Side-Chain Replacements in a Nanobody Against a Peptidyl-Prolyl Isomerase

The target is a peptidyl-prolyl cis-trans isomerase, or possibly one domain of it, an enzyme that speeds rotation about the peptide bond preceding proline. Its site draws on strands, short helices and loops, and mixes aromatic, aliphatic and charged side chains. The binder is a 115-residue nanobody.

Target sequence: MATTTPSGLQIDDVQTGSGAEAKAGRSVQVHYTGWLHDPKAPNGRGQKFDSSKDRNDPFEFSLGAGMVIRGWDEGVQGMKEGGVRVLTIPAELGYGARGAGGVIPPNATLVFEVELLKA

Starting binder: EVQLVESGGGLVQTGDSLRLSCAASGSTYSAYSMAWFRQAPGKQRELVARVSRVLYEKYADFAKVRFTISRDTAKQTVYLQMSSLRPEDTAVYYCAVYKSGRYYWGQGTQVTVSS

All structures and binding outcomes here are computed, and none has been measured. Numbering runs sequentially along each chain, without an antibody scheme. Replaced residues always belong to the binder, and the partners they touch belong to the target. Each design is compared with the parent, the best design so far, which at first is the starting binder.

1. Thr28Tyr/Arg53Gln/Tyr103Glu. Thr28 in CDR1 grazes Asp57, and Tyr103 in CDR3 rests on Met67. Arg53 in CDR2 forms a salt bridge with Asp57, hydrogen-bonds to that residue's backbone and to target Tyr32, and lies against target Ser52 and Phe59, close to the like charge of Arg55. The design is a predicted regression from the parent. It has no reliable pose, so the loss cannot be traced to particular contacts.

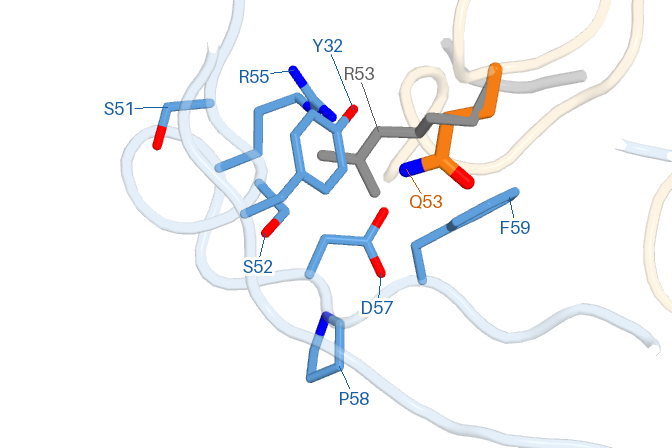
Arg53Gln near target Tyr32, Arg55, Asp57 and Phe59, with the old side chain gray, the new one orange and target residues blue. Dashes in these pictures mark polar contacts in a single prediction; some don't hold up in repeat predictions, and the text doesn't count them.

2. Arg50Val/Ser52Ala/Tyr98Thr. In CDR2, Arg50 hydrogen-bonds to the backbone of Ala65 and Gly66 and leans on Met67, whose backbone binds Ser52. Tyr98 in CDR3 hydrogen-bonds to Ser27 and covers Phe61, Ser62 and Met67. As a result of these replacements, predicted affinity decreases. The pose is uncertain, but valine and alanine cannot form side-chain hydrogen bonds, which may contribute.

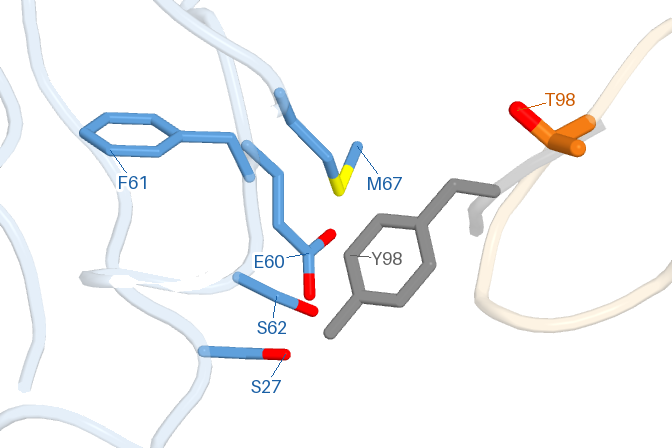
Tyr98Thr beside target Ser27, Phe61, Ser62 and Met67.

3. Tyr56Val/Tyr59Trp/Tyr98Phe. In CDR2, Tyr56 lies against Val68, Ile69 and Tyr95, while Tyr59 brushes Arg98. Tyr98 has its hydrogen bond to Ser27. With these replacements, the binder is expected to grip the target less well. No dependable pose emerges, though valine plausibly falls short of the hydrophobic surface that the ring of Tyr56 covers.

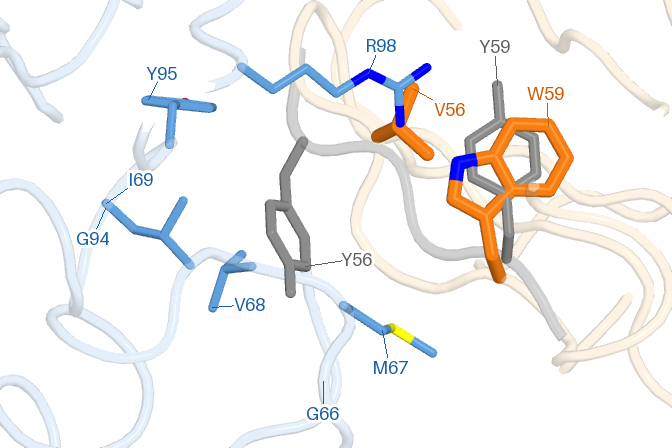
Tyr56Val/Tyr59Trp, laid onto the parent's pose, near target Val68, Ile69, Tyr95 and Arg98.

4. Ala31Ile/Arg53Gln. Ala31 in CDR1 lightly touches Asp57 and Phe59, the same region that Arg53 engages. Against the target, the pair is a computed step back. The binder's placement is unresolved, and neither replacement can be blamed alone.

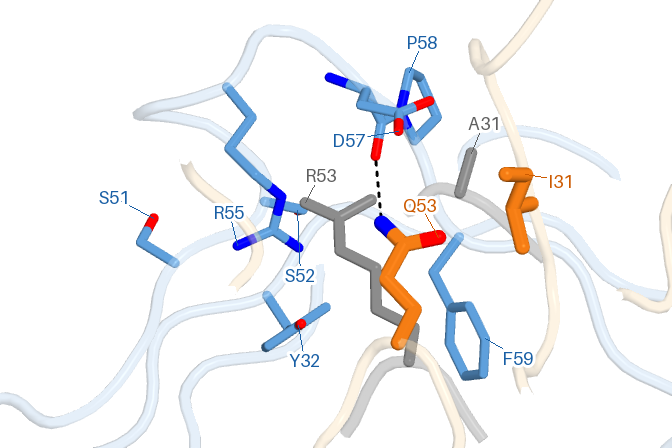
Ala31Ile/Arg53Gln near target Tyr32, Arg55, Asp57 and Phe59.

5. Leu55Val/Tyr56Ile/Tyr98Gln. Leu55 in CDR2 contacts Val103, Tyr56 covers the patch around Ile69, and Tyr98 covers Phe61 and Met67. Predicted affinity falls as a result. There is no trustworthy pose, but every new side chain is smaller, so lost packing is a reasonable guess.

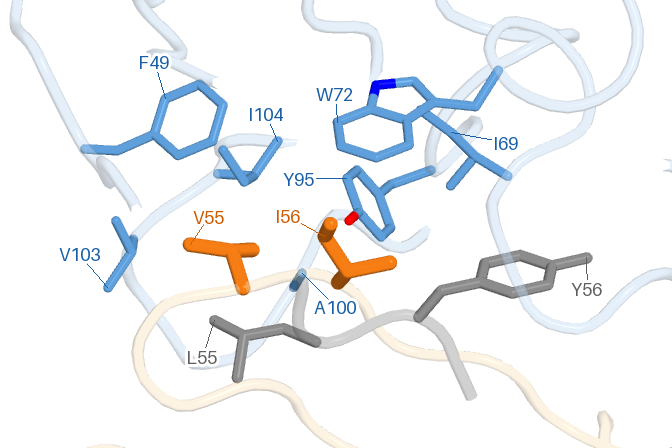
Leu55Val/Tyr56Ile near target Phe49, Ile69, Tyr95 and Val103.

6. Arg53Lys/Tyr59His. Arg53 pairs with Asp57, and Tyr59 just reaches Arg98. With these replacements, the modelled grip is weaker. Lysine keeps the positive charge, so preserving charge is apparently not enough here, but the pose is too uncertain to say more.

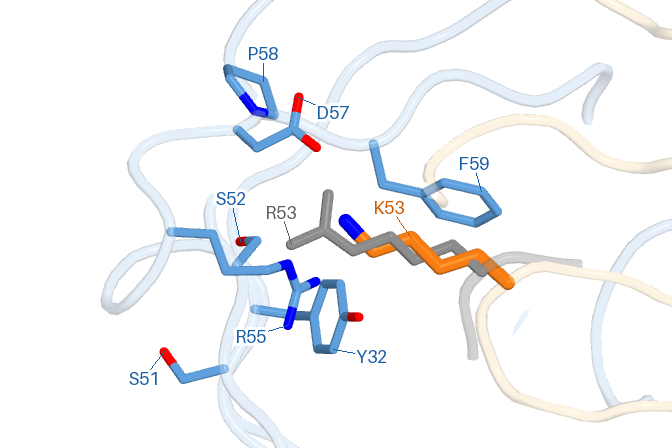
Arg53Lys beside target Tyr32, Arg55, Asp57 and Phe59.

7. Leu55Ile/Tyr98Arg/Tyr103Trp. Leu55 touches Val103, while Tyr98 and Tyr103 both rest on Met67. This design is predicted to fall below the parent. Its contacts cannot be assigned, although arginine may be a poor substitute for a ring on the largely nonpolar surface of Phe61 and Met67.

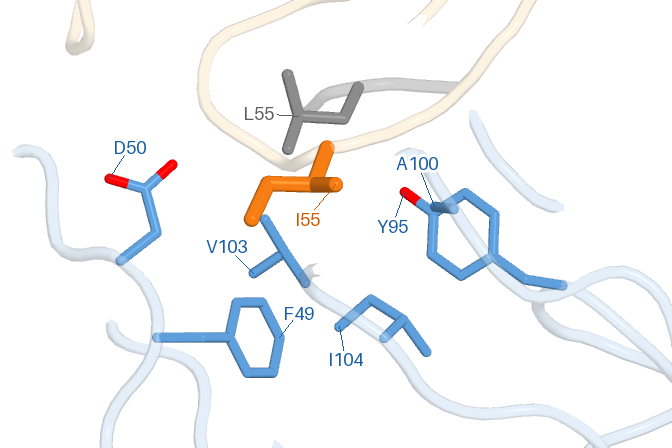
Leu55Ile near target Phe49, Tyr95 and Val103.

8. Ser33Asp/Ser52Asn/Val54Ile. Ser33 in CDR1 skims Phe59, and Ser52 binds the Met67 backbone. Val54 in CDR2 sits against target Tyr32 and Trp72, with a backbone hydrogen bond to Tyr95. Predicted affinity holds about level, and the parent stays. Without a reliable pose, we cannot tell whether the replacements are neutral or offset one another.

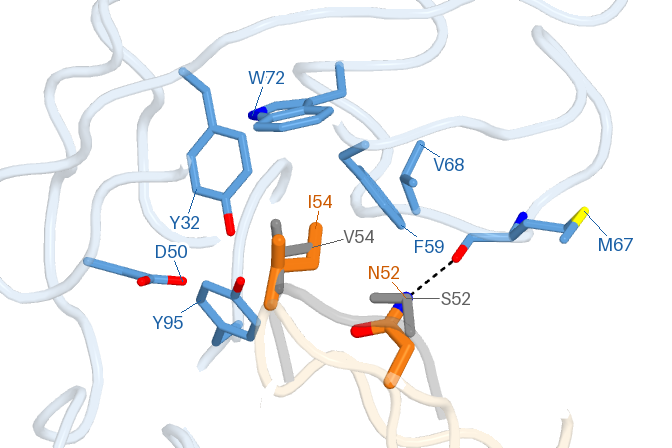
Ser52Asn/Val54Ile near target Tyr32, Met67, Trp72 and Tyr95.

9. Tyr32Asn/Arg53Gln/Leu55Phe. Binder Tyr32 in CDR1 has no steady partner, Arg53 bridges to Asp57, and Leu55 touches Val103. With these replacements, the binder is predicted to grip better, and it becomes the parent. Asn32 meets Phe59, Gln53 lies against target Tyr32 and Phe59, and Phe55 reaches Phe49 as well as Val103. Binder Ser30 gains a hydrogen bond to Asp57. The Arg53 salt bridge disappears, as do the links from binder Arg50 to Ala65 and binder Glu57 to Arg98. Added aromatic packing may outweigh those losses. Glutamine also removes the repulsion from Arg55, but it appears in the weaker designs 1 and 4, so credit belongs to the combination.

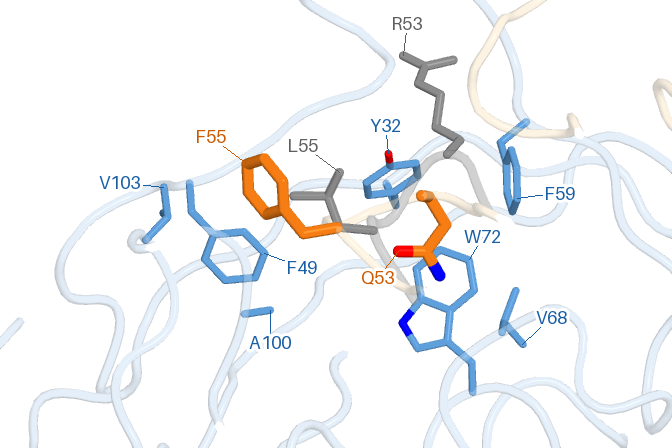
Arg53Gln/Leu55Phe among target Tyr32, Phe49, Phe59 and Val103.

10. Arg50Trp/Tyr56Asp/Tyr98Asn. In the new parent all three old residues touch Met67. Tyr56 also covers Val68, Ile69 and Tyr95, and Tyr98 extends from Ser27 across Glu60, Phe61 and Ser62. The design is a large predicted regression. No pose is dependable, but placing aspartate's charge against a hydrophobic patch is likely to be costly.

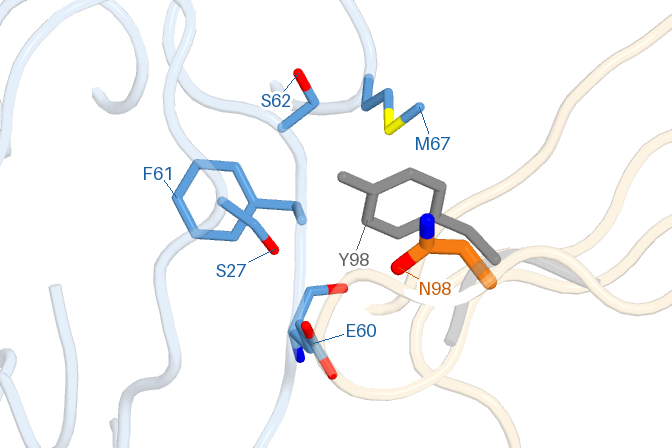
Tyr98Asn, laid onto the parent's pose, beside target Ser27, Phe61 and Met67.

11. Arg50Lys/Tyr98Phe/Gly101Pro. Arg50 leans on Met67, Tyr98 hydrogen-bonds to Ser27, and the backbone of Gly101 in CDR3 bonds to Glu60. As a result of the replacements, computed affinity drops sharply. The pose is unresolved. Phenylalanine lacks the hydroxyl, and proline restricts the backbone and has no amide hydrogen, so either could disrupt those bonds.

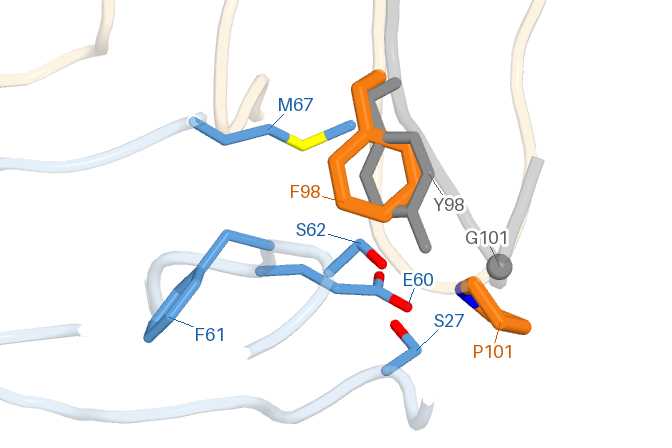
Tyr98Phe/Gly101Pro, laid onto the parent's pose, near target Ser27, Glu60 and Phe61.

12. Ser52Asn/Val54Ile/Ser100Arg. Ser52 touches Phe59 and binds the Met67 backbone. Val54 contacts target Tyr32 and bonds through its backbone to Tyr95, as Ser100 in CDR3 does to Glu60. With these replacements the expected grip improves, and the design becomes the parent. The pose shifts. Ile54 keeps valine's contacts and adds Phe59, Val68 and Trp72, Asn52 keeps only the Met67 bond, and Arg100 has no steady partner.

Elsewhere on the binder, Ser30 bonds to Arg55, Gln53 bonds to the Asp57 backbone, and Glu57 regains its salt bridge with Arg98. Binder Asn32 leaves Phe59, Arg50 leaves Met67, and Tyr98 loses Ser27. Isoleucine's extra carbon probably fills the hydrophobic pocket better, yet the same replacements at 52 and 54 bring no gain in design 8, so context seems to matter.

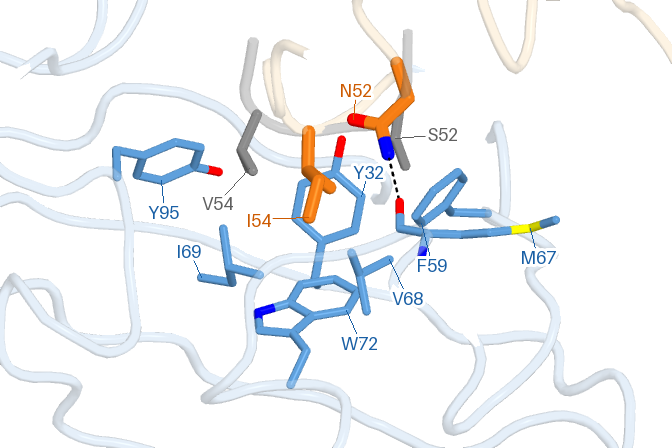
Ser52Asn/Val54Ile among target Tyr32, Phe59, Met67, Val68 and Trp72.

13. Phe55Tyr/Tyr56Leu/Tyr59Leu. Phe55 now lies against Asp50 and Val103, and Tyr56 spans Met67, Val68, Ile69 and Tyr95. Tyr59 both rests on Arg98 and hydrogen-bonds to it. The design is predicted to fall far below the parent. Its placement is uncertain, but leucine offers neither the broad ring nor the hydroxyl of the tyrosines it replaces.

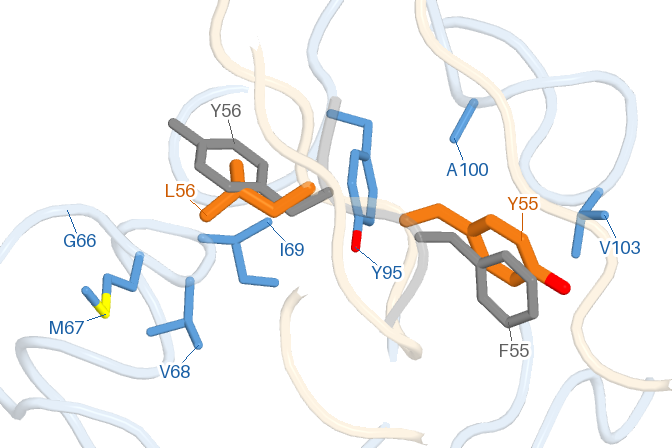
Phe55Tyr/Tyr56Leu near target Met67, Ile69, Tyr95 and Val103.

14. Ser33Asp/Gln53Arg/Ile54Val. Ser33 has no steady partner. Gln53 touches Phe59 and hydrogen-bonds to target Tyr32 and the Asp57 backbone, while Ile54 occupies the pocket. As a result of these replacements, predicted affinity decreases. Asp33 also finds no partner. Arg53 restores the Asp57 salt bridge and bonds to the Pro58 backbone but loses the bond to target Tyr32, and Val54 no longer reaches Val68. The salt bridge may not repay these losses and the cost of shedding water.

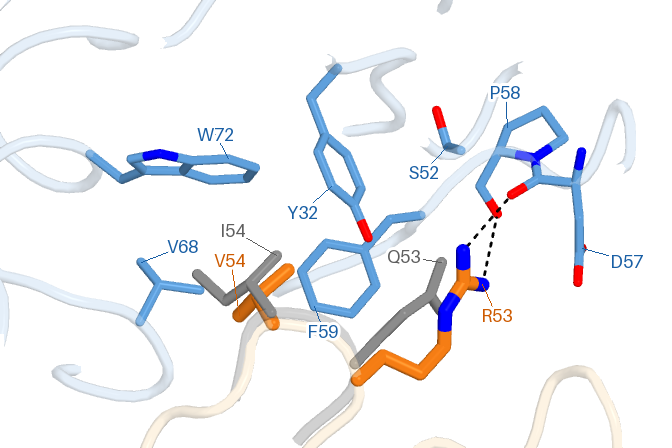
Gln53Arg/Ile54Val near target Tyr32, Asp57, Phe59 and Val68.

15. Tyr29Lys/Ala31Ile. In CDR1, Tyr29 grazes Asp57, and Ala31 has no lasting contact. With this pair, the binder is predicted to grip better, and it becomes the parent. Lys29 hydrogen-bonds to the Asn56 backbone and lies along Asp57, Ile31 has no steady partner, and binder Ser30 loses its bond to Arg55. A flexible, positive side chain plausibly suits this polar loop, although an indirect effect of Ile31 cannot be excluded.

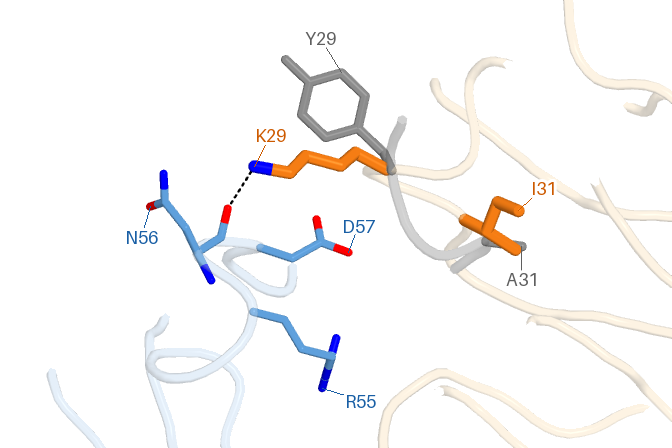
Tyr29Lys/Ala31Ile beside target Arg55, Asn56 and Asp57.

16. Ser30Asp/Asn32Asp/Phe55Ile. The backbone of Ser30 bonds to Asp57, Asn32 bonds to the Glu60 backbone, and Phe55 contacts Asp50 and Val103. The computed outcome is a large regression. No reliable pose emerges, but the new carboxylates would face acidic target residues, so repulsion is plausible, along with the loss of ring packing at 55.

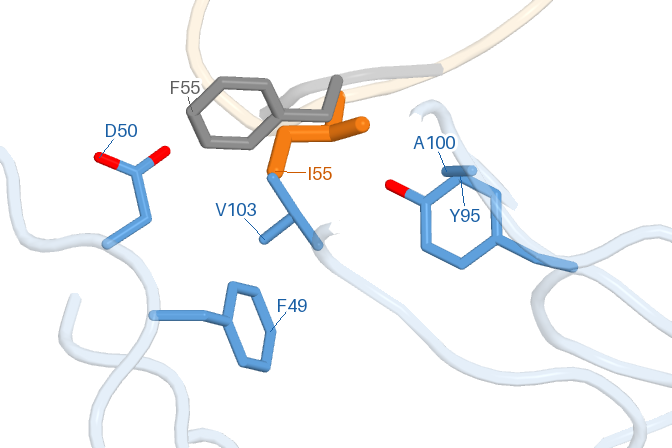
Phe55Ile near target Phe49, Asp50 and Val103.

17. Asn32Ile/Ile54Val/Tyr56Leu. Asn32 binds the Glu60 backbone, Ile54 sits in the pocket, and Tyr56 stretches from Met67 to Tyr95. Predicted affinity falls steeply as a result. Ile32 loses the hydrogen bond and only brushes Phe59, Glu60 and Met67. Leu56 keeps Met67 and Val68 but gives up Ile69 and Tyr95. Binder Phe55 gains contact with Tyr95, and Gln53 loses its bond to Asp57. Val54 retains all of isoleucine's partners this time, which suggests that the damage lies mainly at 32 and 56.

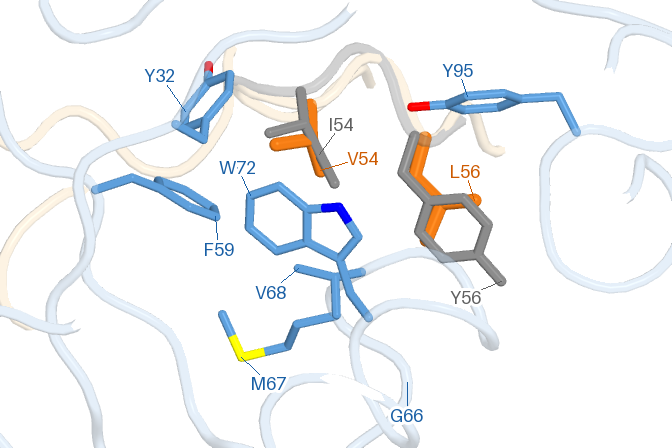
Ile54Val/Tyr56Leu among target Tyr32, Met67, Val68, Trp72 and Tyr95.

The best overall is design 15, which carries Tyr29Lys/Ala31Ile/Tyr32Asn/Ser52Asn/Arg53Gln/Val54Ile/Leu55Phe/Ser100Arg. It is predicted to bind far better than the starting binder, and its interface is modelled with confidence.

Final binder: EVQLVESGGGLVQTGDSLRLSCAASGSTKSINSMAWFRQAPGKQRELVARVNQIFYEKYADFAKVRFTISRDTAKQTVYLQMSSLRPEDTAVYYCAVYKRGRYYWGQGTQVTVSS

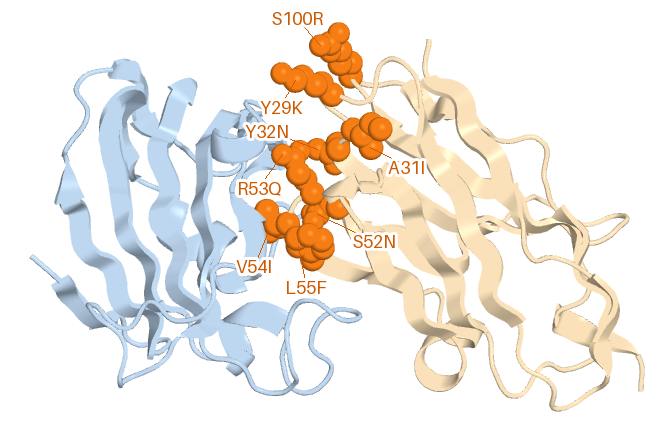
The whole final complex, with the target pale blue, the binder pale orange and side chains that differ from the start as orange spheres.

The predictions favor an interface centered on CDR2, though no replacement is tested alone. Position 54 suits a branched hydrophobic side chain, preferably isoleucine, in the pocket of target Tyr32, Phe59, Val68 and Trp72. Position 55 suits phenylalanine against Val103, and 56 suits tyrosine across Met67, Val68, Ile69 and Tyr95.

Around that core, the predictions favor polar partners. Binder Asn52 and Gln53 bond to the backbone at Met67 and Asp57, while Glu57 and Tyr59 engage target Arg98. In CDR1, Lys29, Ser30 and Asn32 meet target Asn56, Asp57 and Glu60. The binder's framework adds backbone bonds from Lys64 and Phe67 to Arg98, with Ser70 against Gly101 and Thr73 against Arg55.

The predictions disfavor smaller or charged side chains at binder position 56, acids facing target Asp57 and Glu60, and a nonpolar residue in place of Asn32. Every design that replaces binder Tyr98 also fares worse, so it is prudent to keep it, although it has no steady contact in the final complex.